# Antibody Fv variants against a HicA family toxin

The target was a HicA family addiction module toxin from Bacteroidota: MKSSELYRLLTRDGWYKIAHTGSHIKLAHATKKALTRSGYLEFPLHGSAEVGKGLAAVLLKQAGLK

The starting binder was an antibody Fv: VH: EVQLVQSGAEVKKPGASVKVSCKASGYSITSHFTHWVRQAPGQGLEWIGGIDLFNDYTIYRRKFQGRVTMTADTSTSTVYMELSSLRSEDTAVYYCARQYGTYYDYWGQGTLVTVSS VL: DVQVTQSPSSLSASVGDRVTITCRSSQSTHSEIKNYYVSWYLHKPGKAPQLLIYEETERASGVPDRFSGSGSGTDFTLTISSLQPEDFATYYCMQSELPPATFGQGTKVEIK

Predicted starting complex, target first:
């Protein structure tokens, strides 16, 4: 899955960027918390246009989309 | 049925402060990011800042940092913007807007703030 | 801050004309996510701004199909296929990536 496609899926669900910490973008949502310890979604920026199926599934699950 | 109703027009002197209110109905102000945008006479729209009550997160455009404060009262469903140290160039119509996704789907009617000496 | 430049600043047109307004944003710092989320707003004096297009191409509810959006990367376009009397207004693009959100300077569409 393209990184840009996954990011758009998240922003269409209402996730918005609040910080950029080098290798990651921190995403928040106005009505829910990510299924992570922090409650934020960490979107990785590793220079790849593709996100592996495993990582994409984890991010979608953490966003409450799977 | 979503509606944002703002406080009335204000006339201020340079150096004063103004506090504009934006009362929301039809939704909870804790469920959407609220933004403030202004338009000076003859100018375009300018984003000032926004507040997300669910995440206790507030952000201001750099040029307004130190002069703007955004707050809310959830018991009255009202978001506030206070701008201090007013100058004549702060004369504008101030709008509140509700964020949905990456865009602003509902806007208040606007509040004219006039700063004159 | 991300900069957003609209073109033209103003134009004169007649009812029935095709109108094209462009919006260019400065480069995002996120190479993997090269897209901006661009929306378009109509604004008339004394009224609140009105959403026309969101996510570059999607018409907001109740917006006539003569309005269309296109573009990708840093270049975006609003097209009005056949201008109507109620379309004389100022149009703004907005990008919303990492705050701050940024509006273009506006394009005033005037009757010829």
């Amino acid at each position: 899955m393209k990184s840009s496609e996954l990011y758009r899926l998240l922003t269409r669900d209402g996730w918005y960027k609040i910080a950029h910490t080098g290798s990651h973008i921190k995403l928040a949502h106005a009505t829910k918390k990510a299924l992570t310890r922090s409650g934020y979604l960490e979107f990785p920026l590793h220079g790849s246009a593709e996100v592996g199926k495993g990582l994409a599934a984890v991010l979608l699950k953490q966003a409450g989309l799977k | 049925e979503v509606q944002l109703v703002q406080s009335g027009a204000e006339v201020k002197k340079p150096g004063a402060s103004v506090k504009v209110s934006c009362k929301a109905s039809g939704y909870s102000i804790t469920s959407h990011f609220t933004h403030w945008v202004r338009q000076a006479p003859g100018q375009g729209l300018e984003w000032i800042g926004g507040i997300d009550l669910f995440n206790d997160y507030t952000i201001y455009r750099r040029k307004f940092q130190g002069r703007v404060t955004m707050t809310a009262d959830t018991s009255t469903s009202t978001v506030y913007m206070e701008l201090s140290s007013l100058r004549s160039e702060d004369t504008a119509v101030y709008y509140c807007a509700r964020q949905y996704g990456t865009y602003y789907d509902y806007w208040g009617q606007g509040t004219l703030v006039t700063v004159s000496s | 801050d991300v900069q957003v430049t609209q073109s033209p600043s103003s134009l004169s047109a007649s009812v029935g004309d095709r109108v094209t307004i462009t919006c260019r944003s400065s480069q995002s710092t996120h190479s993997e996510i090269k897209n901006y989320y661009v929306s378009w707003y109509l604004h008339k004096p004394g009224k609140a701004p009105q959403l026309l297009i969101y996510e570059e191409t999607e018409r907001a509810s109740g917006v006539p199909d003569r309005f269309s959006g296109s573009g990708s990367g840093t270049d975006f376009t609003l097209t009005i296929s056949s201008l109507q009397p109620e379309d004389f207004a100022t149009y703004y693009c907005m990008q919303s990536e990492l705050p701050p959100a940024t509006f273009g300077q506006g394009t005033k569409v005037e009757i010829k």

The modelled site on the target spanned a helix bearing Y7, R8, T11 and R12, strands bearing Y16, K17, I25 and F43, and the loop from H29 to K33. Numbering is sequential along each chain and follows no antibody scheme.

All structures and binding effects described here were predicted, not measured. Each mutant was built on the best design so far, called the working design, and compared with it.

## 1. Heavy-chain Q99->M and light-chain E55->K

These substitutions lay in CDR-H3 and CDR-L2. The starting design had no reliable pose, so the old contacts were unknown. Predicted binding deteriorated. The mutant could not be placed reliably either, leaving the loss unexplained.

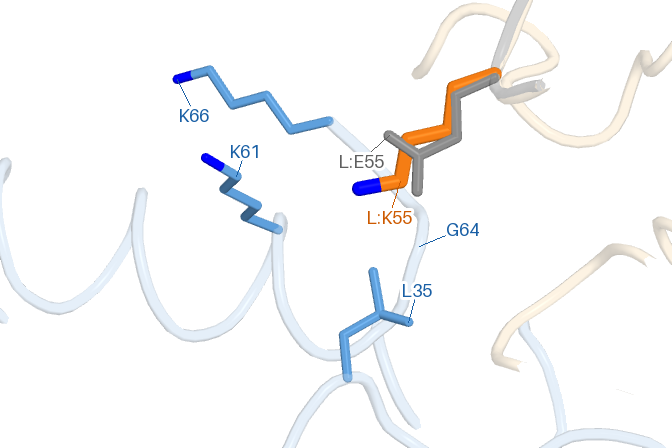
Light-chain E55->K near target K61 and K66, with the old binder laid onto the new pose, the old side chain gray, the new one orange and target residues blue. Here and below, any dashes link polar atoms that lie close in one sampled model; the text follows the consensus of the predictions, so the two can differ.

## 2. Light-chain E32->R and E55->Y

Two glutamates with unknown partners, in CDR-L1 and CDR-L2, became arginine and tyrosine. Computed affinity for the target was reduced. No dependable pose emerged, and neither substitution could be singled out.

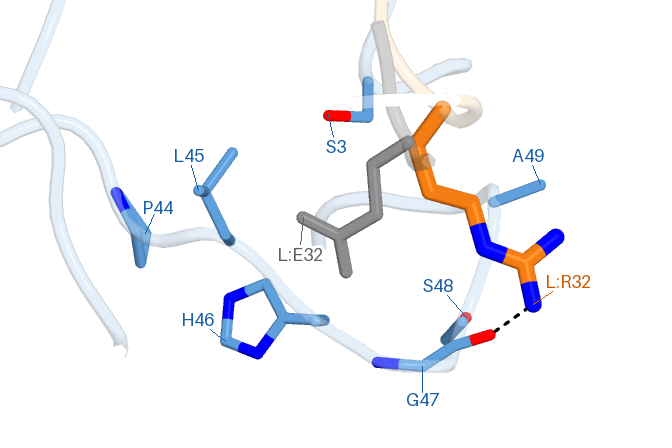
Light-chain E32->R with target S3 and P44 through A49.

## 3. Heavy-chain N55->D

A CDR-H2 amide, its contacts undefined, became an acid of similar size. Relative to the working design, the modelled interaction was weaker. The placement remained too uncertain to show why.

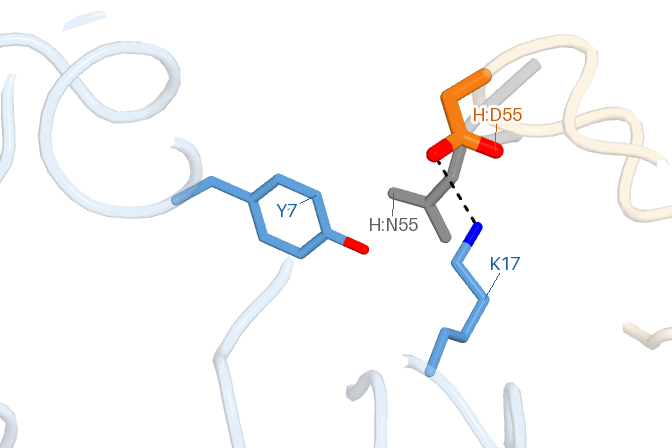
Heavy-chain N55->D near target Y7 and K17, with the old binder laid onto the new pose.

## 4. Heavy-chain D52->Y

A bulky ring replaced a CDR-H2 aspartate with no established contacts. Carrying it, the binder was expected to attach less firmly. Again there was no trustworthy interface to interpret, and the starting sequence remained the working design.

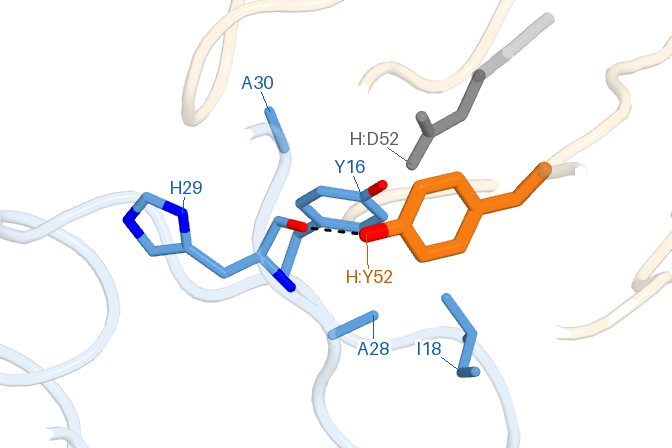
Heavy-chain D52->Y with target Y16, I18 and A28 through A30.

## 5. Light-chain I33->M

In CDR-L1, a branched isoleucine with unknown contacts became flexible methionine. This binder was predicted to engage the target far more tightly, and became the working design.

The complex now had a credible pose, with light-chain M33 against target Y7, I25 and F43. A longer, unbranched side chain probably fitted this hydrophobic patch between helix and strands more easily.

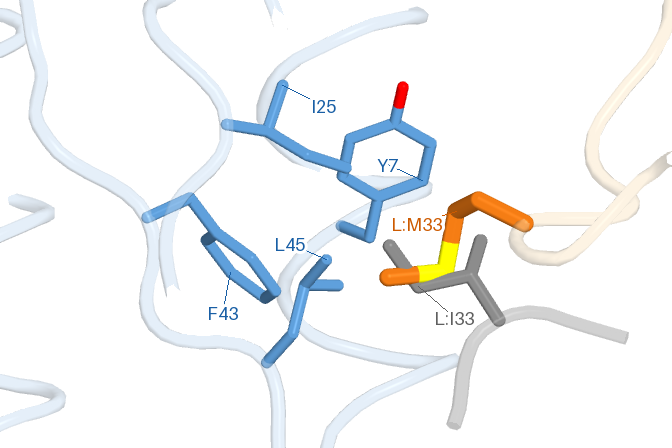
Light-chain I33->M with target Y7, I25, F43 and L45.

## 6. Heavy-chain F54->Y and light-chain E55->Y

Heavy-chain F54 in CDR-H2 had lain along target A30 through K33, while light-chain E55 formed a salt bridge with target R12. Predicted binding deteriorated sharply, and the pose became uncertain. Losing the charge pair was a plausible cause, though the added hydroxyl at heavy-chain 54 may also have mattered.

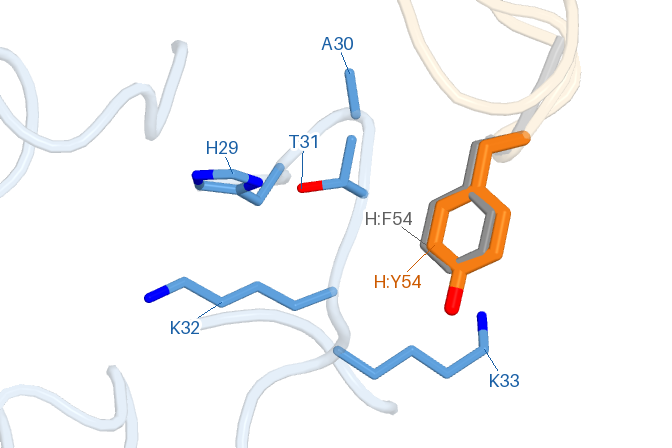
Heavy-chain F54->Y with target H29 through K33.

## 7. Heavy-chain N55->K

This asparagine had hydrogen-bonded to the backbone of target H29. With lysine, computed affinity was greatly reduced, and no reliable pose remained. A long, charged side chain may have been unable to reproduce the compact amide's bond.

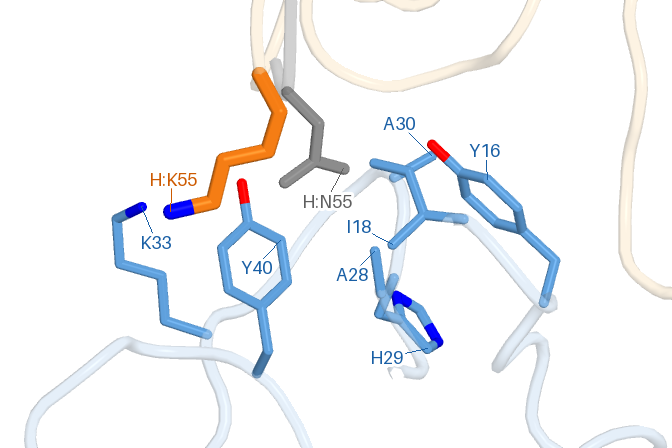
Heavy-chain N55->K laid onto the earlier pose, near target H29, K33 and Y40.

## 8. Light-chain N35->P

This CDR-L1 asparagine had rested against target Y7 and R8 and hydrogen-bonded to R8 and T11. Proline made the modelled interaction much weaker, and the binder lost its defined placement. Proline cannot donate hydrogen bonds and restricts the backbone, so it may have distorted the loop carrying light-chain M33.

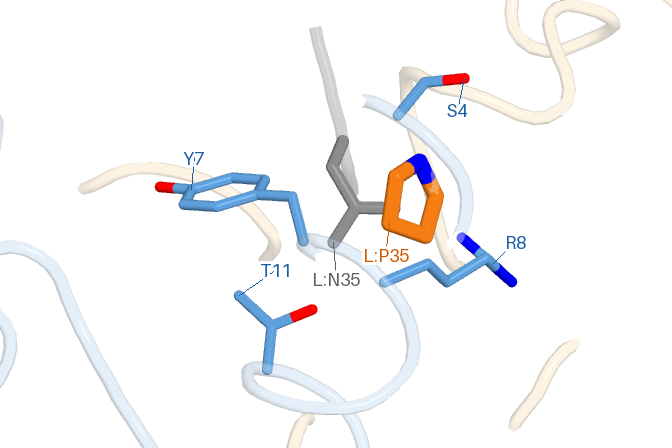
Light-chain N35->P laid onto the earlier pose, near target S4, Y7, R8 and T11.

## 9. Heavy-chain D52->L and light-chain M33->R

Heavy-chain D52 had hydrogen-bonded to target Y16 and touched A30, while light-chain M33 occupied the hydrophobic patch. The mutant was expected to attach far less firmly, and its contacts could not be assigned. Either removing a hydrogen-bond acceptor or putting a charge on a nonpolar surface could have been responsible.

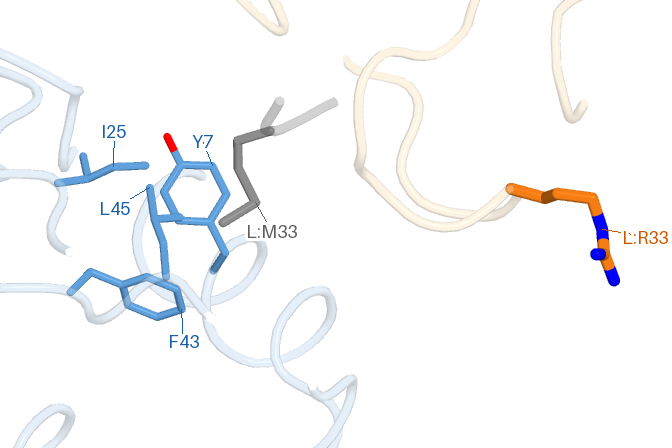
Light-chain M33->R laid onto the earlier pose, near target Y7, I25 and F43.

## 10. Heavy-chain G101->R

This CDR-H3 glycine had made no consistent contact with the target. The binder bearing arginine was predicted to engage far more tightly, and the substitution was carried forward.

The arginine only grazed target R12, D13 and G14. Elsewhere, heavy-chain S31 gained a backbone hydrogen bond to target T31, and heavy-chain T102 settled against target R12. The arginine's own contacts hardly explained so large a gain, but replacing glycine may have steadied the loop.

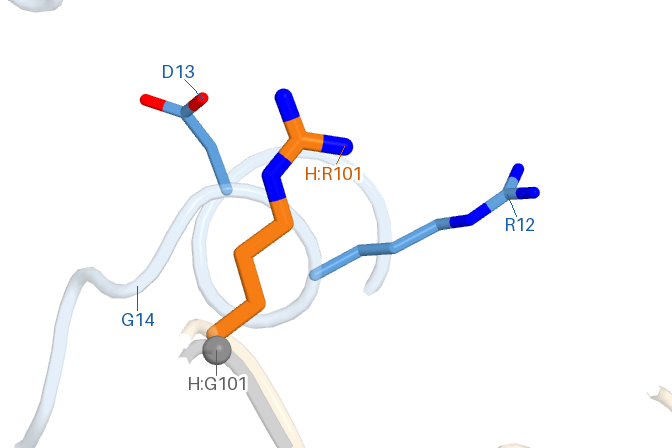
Heavy-chain G101->R with target R12, D13 and G14.

## 11. Light-chain N35->V and P100->V

Light-chain N35 had touched target Y7 and hydrogen-bonded to R8 and T11, whereas P100 in CDR-L3 had no lasting target contact. Predicted binding improved, and both substitutions joined the working design.

Light-chain V35 lay against target S4, Y7 and R8, while light-chain V100 still had no steady partner. Light-chain E32 gained contact with target I25, and light-chain M33 with target S4; light-chain L98 exchanged target T11 for G14. Better packing may have outweighed the lost hydrogen bonds, but neither valine was tested alone.

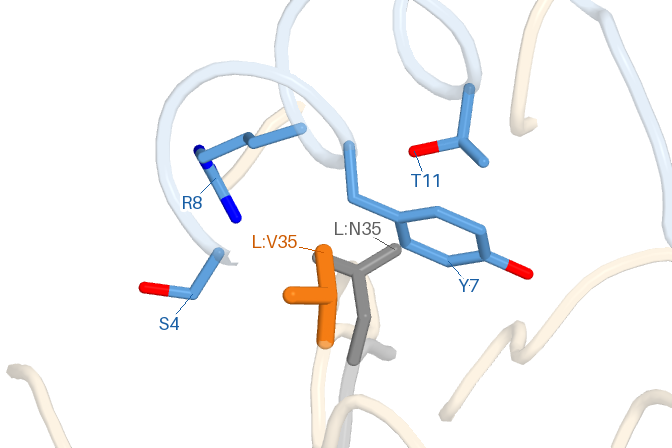
Light-chain N35->V with target S4, Y7, R8 and T11.

## 12. Heavy-chain D52->R and light-chain H30->T

Heavy-chain D52 had bonded to target Y16, and H30 in CDR-L1 had made a backbone hydrogen bond to target K17. Computed affinity fell steeply, with no dependable pose. Arginine may have crowded target Y16, although the threonine's share was unknown.

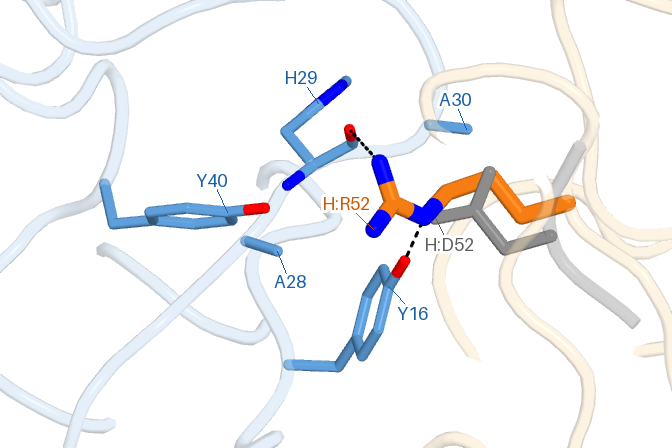
Heavy-chain D52->R with target Y16, A30 and Y40.

## 13. Heavy-chain D52->S and light-chain V35->I

The aspartate had sat against target Y16 and A30, and the valine against target S4, Y7 and R8. Relative to the working design, the modelled interaction was much weaker.

Serine kept the hydrogen bond to target Y16 but lost the packing, and isoleucine lost target S4. Heavy-chain N55 gained a bond to target Y16, but heavy-chain S31 lost its bond to target T31, and light-chain E32 its bonds to target K17 and H20. Small changes in shape apparently unsettled the wider interface.

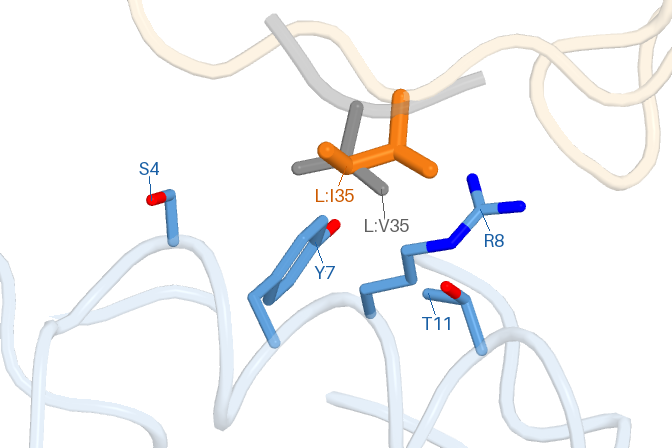
Light-chain V35->I with target S4, Y7, R8 and T11.

## 14. Heavy-chain N55->Y and light-chain E55->D

The asparagine had bonded to the target H29 backbone, and the glutamate had paired with target R12. Carrying both substitutions, the binder was expected to attach far less firmly.

Tyrosine touched target A28, H29, K33 and Y40 and bonded to the G39 backbone, while aspartate scarcely reached target R12. Light-chain E32 lost its salt bridge with target K17 and its contact with I25. Accommodating the ring may have displaced the binder.

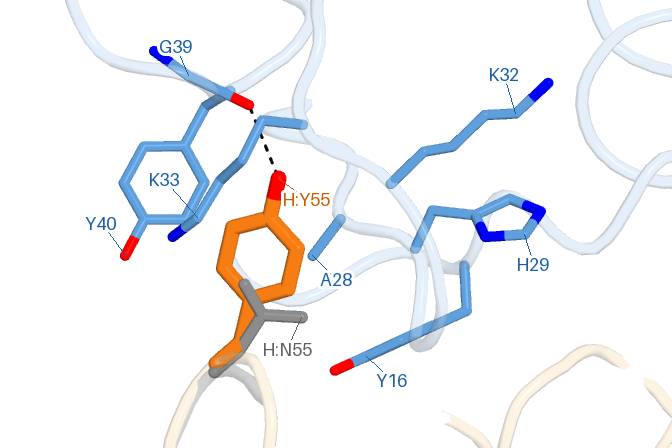
Heavy-chain N55->Y with target A28, H29, K33, G39 and Y40.

## 15. Heavy-chain Y57->V

This CDR-H2 tyrosine had covered target Y16 and I18. The mutant was predicted to engage less tightly than the working design.

Valine only brushed target Y16, probably being too short to replace the ring. Light-chain E32 again lost its target K17 and I25 contacts, and light-chain Y36 lost a backbone hydrogen bond to target R8.

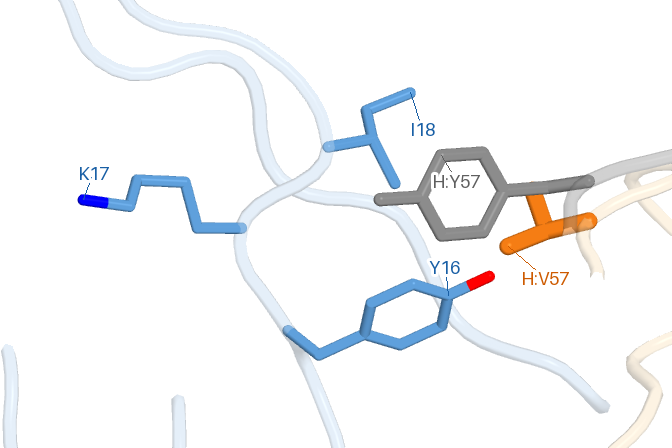
Heavy-chain Y57->V with target Y16, K17 and I18.

## 16. Light-chain E55->D

The glutamate had both leaned on target R12 and formed a salt bridge with it. Predicted binding held roughly steady, and the working design kept glutamate.

Aspartate retained the salt bridge, suggesting that charge mattered more than length. This also pointed to heavy-chain N55->Y as the likelier cause of the loss in mutant 14.

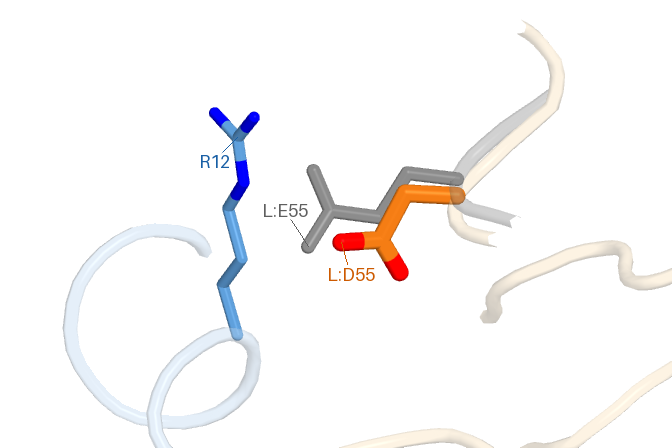
Light-chain E55->D with target R12.

## The final design and what the target wanted

Mutant 11 was the best overall, with far better predicted binding than the start. It carried heavy-chain G101->R and light-chain I33->M, N35->V and P100->V: VH: EVQLVQSGAEVKKPGASVKVSCKASGYSITSHFTHWVRQAPGQGLEWIGGIDLFNDYTIYRRKFQGRVTMTADTSTSTVYMELSSLRSEDTAVYYCARQYRTYYDYWGQGTLVTVSS VL: DVQVTQSPSSLSASVGDRVTITCRSSQSTHSEMKVYYVSWYLHKPGKAPQLLIYEETERASGVPDRFSGSGSGTDFTLTISSLQPEDFATYYCMQSELPVATFGQGTKVEIK

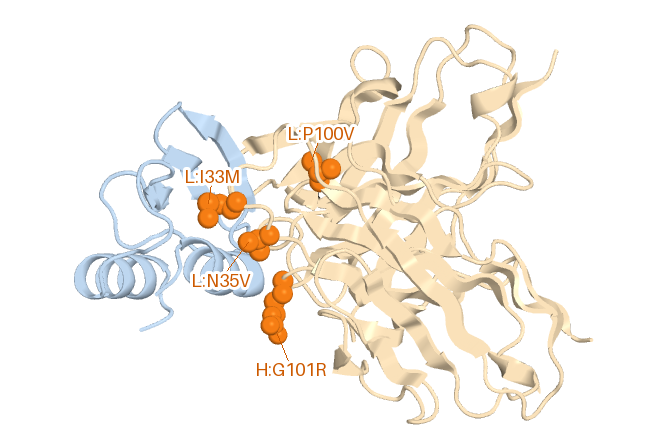
The whole final complex, with the target pale blue, the binder pale orange and side chains that differ from the start as orange spheres.

On the light chain, the predictions favored flexible, nonpolar methionine at 33 against target Y7 and F43, and compact valine at 35 along the helix, tested together with valine at 100. They also favored acids facing the target's basic residues: light-chain E32 paired with target K17, light-chain E56 with target R8, and either acid at light-chain 55 with target R12. Light-chain Y37 gripped the helix, while light-chain H30 and L98 made backbone bonds to target K17.

On the heavy chain, they favored aspartate at 52 and an aromatic ring at 57 around target Y16, with phenylalanine at 54 and a small neutral amide at 55 along the target's H29 to K33 loop. Arginine was preferred to glycine at heavy-chain 101. In the final model it touched target D13 and bonded to the R12 backbone despite the nearby like charge.

The predictions argued against proline at light-chain 35, charge or bulk at heavy-chain 55, and shrinking heavy-chain Y57. Every mutant that replaced heavy-chain D52, put a charge at light-chain 33 or removed the acid at light-chain 55 also had weaker predicted binding, though most of that evidence came from paired substitutions.